Engineer: The target is a nucleotidyltransferase domain-containing protein from Desulfofervidus auxilii: MKQPKEYLPSVRIRFLDRGKILRELKELSLTLKKERQDVISIILFGSLAKGNYTGGSDADIIIIVKHSKKDLVERIFEFRKYFLNCSIPVDVLVYTEEEIKKMQHEGFIDSVMKEGVNLTCL

The starting minibinder is: DERIRRILEEFERGLETAKKELAAILREEVRENGHPDPADLLRAVRSFRRRDMRRVEEEYKRLLQ

Co-folded model of the target and the binder:
């Protein structure tokens, strides 16, 4: 072991390095934005964004695109491939600007927009 | 190893099948409710991913025995 153990269990990923994960997500997001001109922003939300994560936490992101003719499932699988190289699992939702605008005052989306970390800002 | 590549290709086909199943579930929800709640969609996507990761891990362990 190269780093001190926090405590049991014997096999744990509870020592999540948030800074490293954020750098990974930022780099993957910039690559995605470079390759896809229709991407407006990529927002990290959930426990990693809030800083209350555990070693077993996943990364949750919402990708906002300008337009899409694809259904929600097609979008998810199209865009999740850009995050396969992250060292932790990444869950992806994809919405258009128009869809976000319609949902903006609904509890879940409101929370994402207020508490999320924009991965596409310098 | 070529045997490992063929097993991974088989898993890729299984993942496409699972993708179609998830799509069917979500389209049924849209038909019933108009559009899925983003929180419900996230839960479905996460559940699907965790199921597929477990299956891949089990096959990988079996292959290494």
């Amino acid at each position: 072991m190269k780093q001190p153990k926090e405590y049991l269990p014997s096999v744990r990923i509870r020592f999540l390095d948030r800074g490293k994960i954020l750098r990974e997500l930022k780099e993957l997001s910039l690559t995605l934005k470079k390759e896809r001109q229709d991407v407006i922003s990529i927002i990290l939300f959930g426990s990693l964004a809030k800083g209350n994560y555990t070693g077993g936490s996943d990364a949750d992101i919402i990708i906002i695109v300008k337009h899409s003719k694809k259904d929600l499932v097609e979008r998810i699988f199209e865009f999740r491939k850009y995050f396969l190289n992250c060292s932790i699992p990444v869950d992806v939702l994809v919405y258009t600007e128009e869809e976000i605008k319609k949902m903006q005052h609904e509890g879940f989306i409101d929370s994402v927009m207020k508490e999320g970390v924009n991965l596409t800002c310098l | 190893d070529e045997r490992i590549r063929r097993i991974l290709e088989e898993f890729e086909r299984g993942l496409e099948t699972a993708k179609k199943e998830l799509a069917a579930i979500l389209r049924e929800e849209v038909r019933e409710n108009g559009h899925p709640d983003p929180a419900d969609l996230l839960r479905a996507v996460r559940s699907f991913r965790r199921r597929d990761m477990r299956r891949v891990e089990e096959e990988y362990k079996r292959l290494l025995q």

Where do they meet?

Analyst: The binder's first helix lies against the target's Val73 and Phe77. Its second covers a hydrophobic patch including the target's Leu93, Tyr95 and Phe108, and pairs arginines with the target's Asp58, Asp60 and Asp91. All structures and effects here are computed predictions about the interface, not measurements.

Engineer: Our template is the best binder so far. What about leucine in place of its Pro36, which touches target Leu72, and glutamate in place of Pro38, which rests on target Tyr95, Met103, Phe108 and Ile109?

Analyst: Predicted affinity falls sharply, and no reliable pose emerges. Burying a charge or loosening the turn between the helices could be responsible.

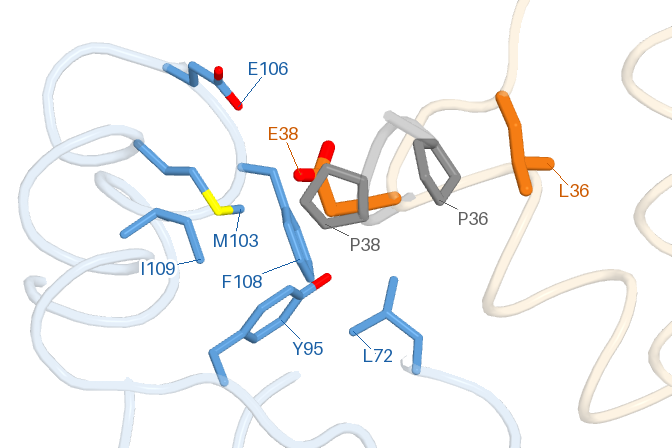
Leucine at 36 and glutamate at 38 near target Leu72, Tyr95 and Phe108, with old side chains gray, new ones orange and target residues blue. Here and below, any dashes link polar atoms that lie close in one sampled model; a bond that most other predictions lack is treated as absent in the text.

Engineer: Aspartate in place of Glu57 and arginine in place of Lys61? Neither original has a steady target contact.

Analyst: The modelled interaction gets stronger, so this candidate becomes the template. Asp57 forms a salt bridge with target Arg80, Arg61 hydrogen-bonds to the backbone of target Leu84, and both lean on that leucine. The pair seems to add an anchor, though their shares can't be separated.

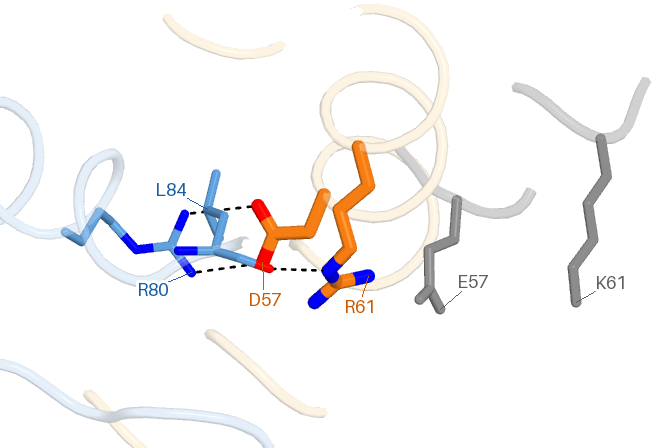
Aspartate at 57 and arginine at 61 with target Arg80 and Leu84.

Engineer: Tryptophan in place of Pro38 on the hydrophobic patch, with arginine in place of Val45, which grazes target Ile76 and Asp91 to Leu93?

Analyst: The calculation strongly disfavors them and cannot place the binder confidently. Both are much larger and may not fit.

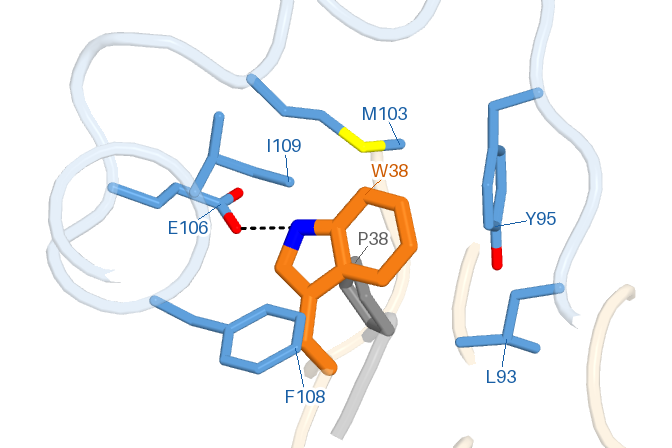
Tryptophan at 38 near target Tyr95, Met103 and Phe108.

Engineer: And only glycine in place of Pro38, on that same patch?

Analyst: Predicted affinity falls. Gly38 just brushes target Leu93, Tyr95 and Phe108, so the ring's packing is probably lost with nothing here to compensate.

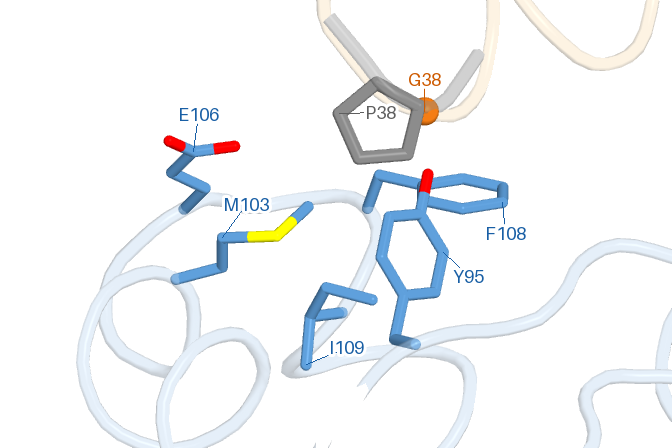
Glycine at 38 near target Tyr95, Met103 and Phe108.

Engineer: Tyrosine in place of Leu26, which contacts target Val73, and arginine in place of Tyr60, which contacts target Leu84?

Analyst: They are predicted to be harmful, and the pose is uncertain. Either added bulk at 26 or a charge at 60 might disturb a nonpolar contact.

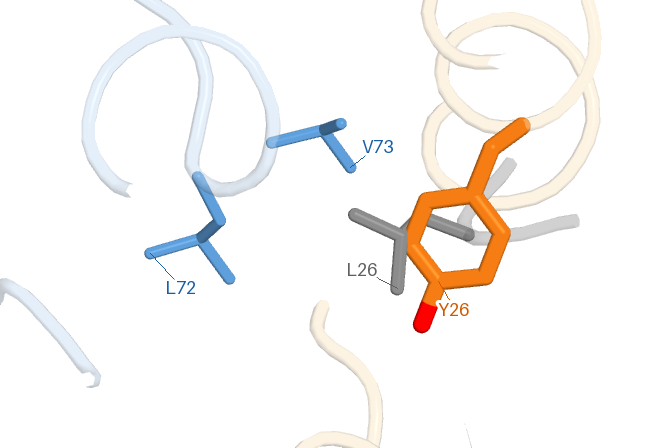
Tyrosine at 26 near target Leu72 and Val73.

Engineer: Valine in place of Arg46 and tryptophan in place of Asp57? The arginine pairs with target Asp60 and Asp91, the aspartate with target Arg80.

Analyst: The modelled interaction gets weaker. Val46 still touches target Asp91, but Trp57 finds no steady partner. Losing the salt bridges at both positions is the likely cost.

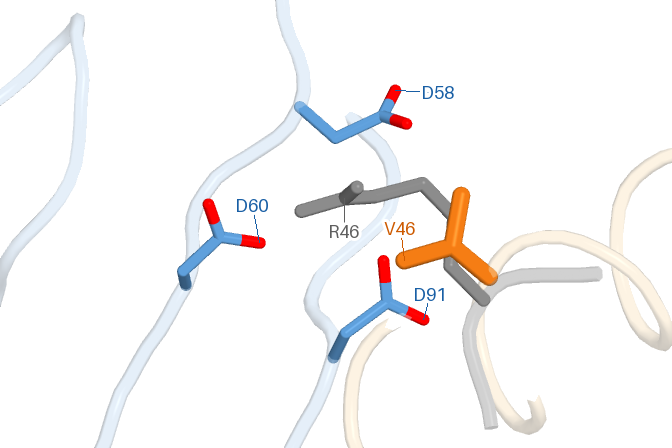
Valine at 46 near target Asp58, Asp60 and Asp91.

Engineer: Tyrosine in place of that bridging Arg46, with phenylalanine in place of Met53, which lies on target Phe77?

Analyst: This is predicted to destabilize the complex greatly, leaving no trustworthy pose. Tyrosine can't offset the target's acidic cluster, although the ring at 53 may also contribute.

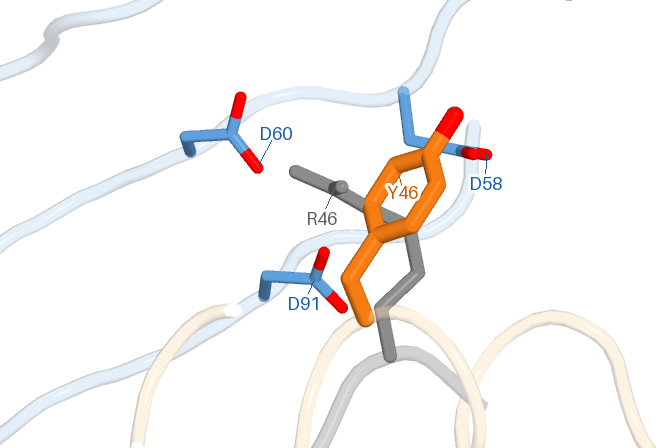
Tyrosine at 46 near target Asp58, Asp60 and Asp91.

Engineer: Histidine in place of Leu42 and alanine in place of Arg49? The leucine meets target Phe45, Asp60 and Leu93, and the arginine bridges target Asp58 and Asp91.

Analyst: Predicted affinity drops steeply, with no dependable pose. Alanine removes every polar interaction of that side chain, a plausible cause, but neither replacement is isolated.

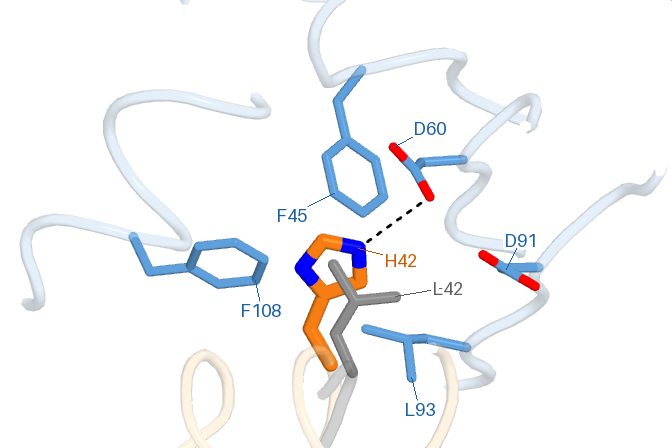
Histidine at 42 near target Phe45, Asp60 and Leu93.

Engineer: Alanine in place of Leu22 and tyrosine in place of Met53? Both originals touch target Phe77, and the leucine also reaches target Val73.

Analyst: The calculation disfavors this candidate. Ala22 keeps only Phe77, Tyr53 has no steady contact, and the binder's Leu15 and Ala18 slip off Phe77. Poorer cover of that ring probably matters.

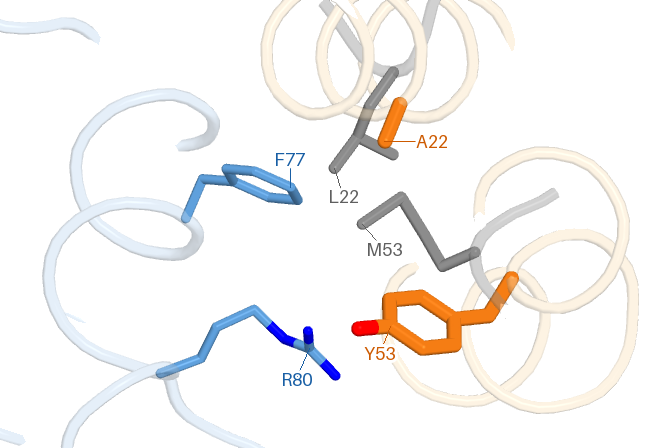
Alanine at 22 and tyrosine at 53 with target Phe77 and Arg80.

Engineer: Valine in place of Phe48, which only skims target Phe77?

Analyst: Predicted affinity rises substantially, giving a new template. Val48 has no steady target contact itself. Elsewhere, binder Phe11 gains target Leu84 and binder Val45 gains target Ile76 and Asp91, while Leu26's contact and Arg61's hydrogen bond go. A smaller side chain may let the helices settle better, an indirect effect the contacts don't fully explain.

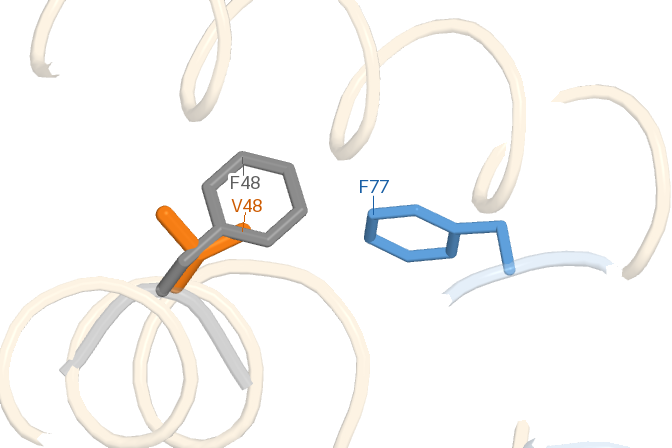
Valine at 48 with target Phe77.

Engineer: Tryptophan in place of Tyr60 and glutamate in place of Leu64? Both originals rest on target Leu84, and the leucine on target Asn85 too.

Analyst: The modelled interaction gets much weaker. Neither newcomer holds a contact, and binder Asp57 loses its bridge to target Arg80. This end of the helix apparently comes loose.

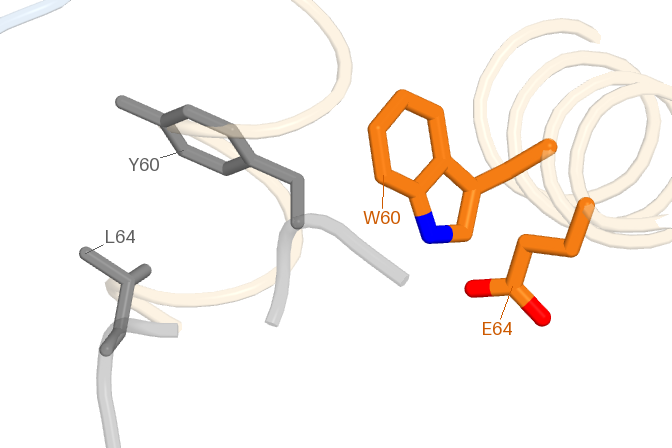
Tryptophan at 60 and glutamate at 64, with no target residue close enough to draw.

Engineer: Glutamine in place of Glu12, which has no steady partner, and phenylalanine in place of Leu22, on target Val73 and Phe77?

Analyst: The pair is predicted to be harmful. Gln12 stays unengaged, while Phe22 meets target Ile76 and Arg80 instead. Binder Phe11, Leu15 and Ala18 lose their contacts, suggesting a displaced first helix.

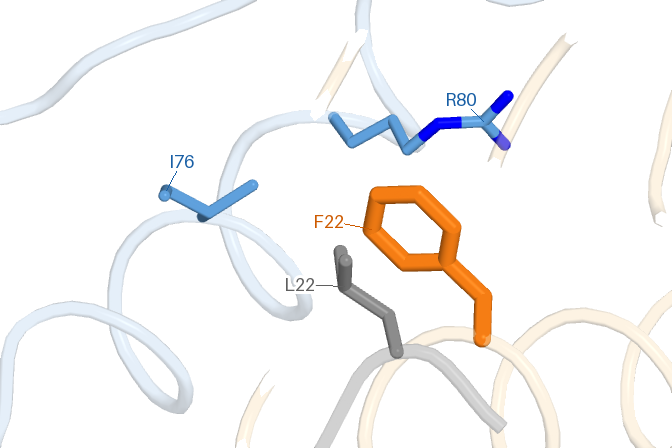
Phenylalanine at 22 with target Ile76 and Arg80.

Engineer: Isoleucine in place of Leu15, against target Phe77, and tryptophan in place of Leu41, against target Ile76 and Leu93?

Analyst: A large fall in predicted affinity follows. Trp41 adds target Leu72 and Val73, but Ile15 and binder Ala18 leave Phe77, and binder Phe11 leaves target Leu84. The local gain seems to come at the first helix's expense.

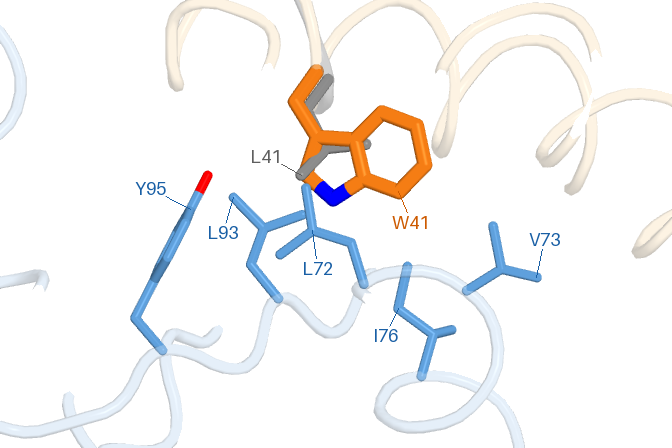
Tryptophan at 41 among target Leu72, Val73, Ile76 and Leu93.

Engineer: What about glycine in place of Pro38 together with histidine in place of Leu42? The originals cover the patch around target Tyr95 and Phe45 respectively.

Analyst: Together they are predicted to stabilize the complex, and the template takes both. Gly38's backbone hydrogen-bonds to target Glu106. His42 hydrogen-bonds to target Asp60 and lies against target Phe45 and Phe108, while binder Leu41 gains target Leu72 and Tyr95. Both replacements appeared in disfavored candidates, but now they are paired, Arg49 is intact and Val48 is present. Perhaps glycine makes room for histidine to seat well.

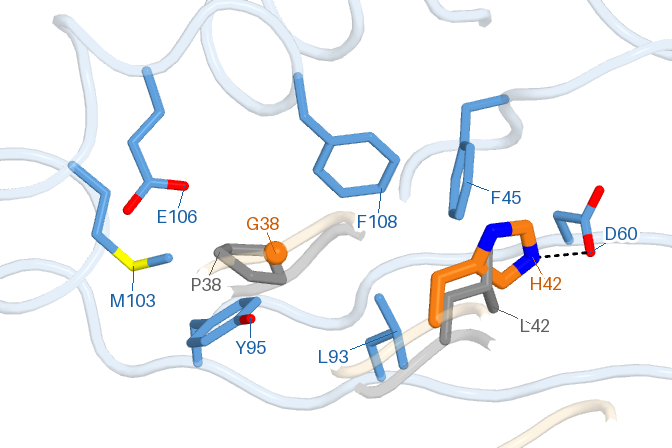
Glycine at 38 and histidine at 42 with target Phe45, Asp60, Glu106 and Phe108.

Engineer: Asparagine in place of Arg49, the partner of target Asp58 and Asp91?

Analyst: It is predicted to be harmless but no real gain, so the template keeps arginine. Asn49 hydrogen-bonds to target Arg80 and Asp91, and binder Arg54 picks up Asp58, which likely compensates.

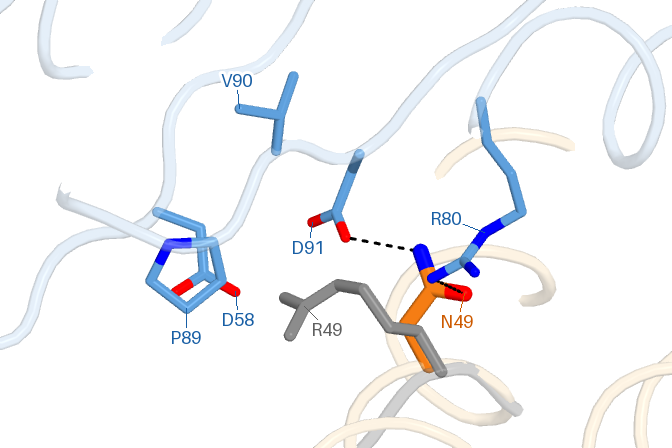
Asparagine at 49 near target Asp58, Arg80 and Asp91.

Engineer: Threonine in place of Asp37, which sits near the like-charged target Glu106, and lysine in place of Arg46, which bridges target Asp60 and Asp91?

Analyst: The calculation disfavors them. Thr37 touches Glu106 without the repulsion, and Lys46 keeps both bridges and adds target Asp58, though binder Arg61 leaves target Asn85. These contacts don't readily explain the loss.

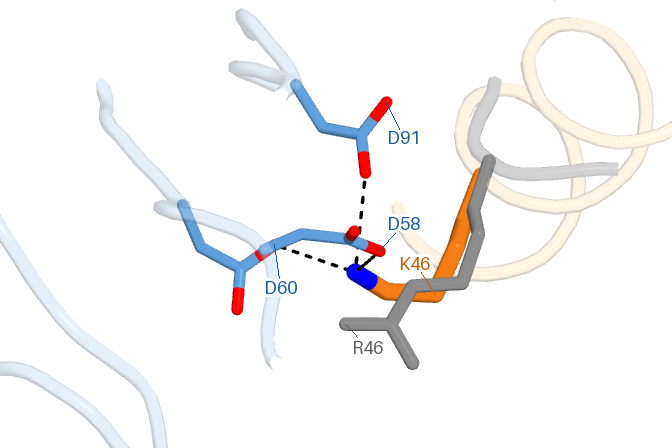
Lysine at 46 with target Asp58, Asp60 and Asp91.

Engineer: Which design comes out best?

Analyst: The template carrying Gly38, His42, Val48, Asp57 and Arg61. Its modelled interaction is far stronger than the starting one, and its pose is confident: DERIRRILEEFERGLETAKKELAAILREEVRENGHPDGADLHRAVRSVRRRDMRRVDEEYRRLLQ

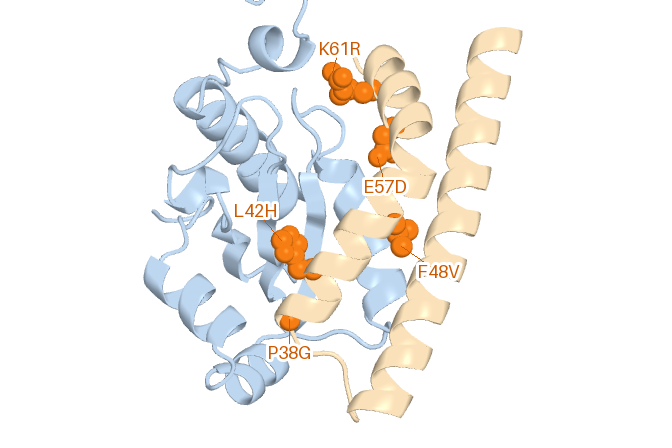
The final complex, target pale blue and binder pale orange, with side chains that differ from the start as orange spheres.

Engineer: So what does this target want from a binder?

Analyst: The predictions favor moderately sized nonpolar side chains on its hydrophobic surface: binder Leu15, Ala18 and Leu22 over target Val73 and Phe77, and binder Leu41 and Val45 over target Leu93. Glycine at 38 is favored alongside histidine at 42, where they reach target Glu106 and Asp60. Valine beats phenylalanine at 48, despite making no steady contact.

The target's acidic cluster suits arginines at 46, 49 and 50, although asparagine serves at 49. Further along, binder Asp57 complements target Arg80, while binder Phe11, Tyr60, Arg61 and Leu64 surround target Leu84.

The calculation generally disfavors new bulky aromatics, charges in place of nonpolar contacts, and removing salt bridges without compensation. Those warnings come from paired replacements, so blame at any one position remains uncertain.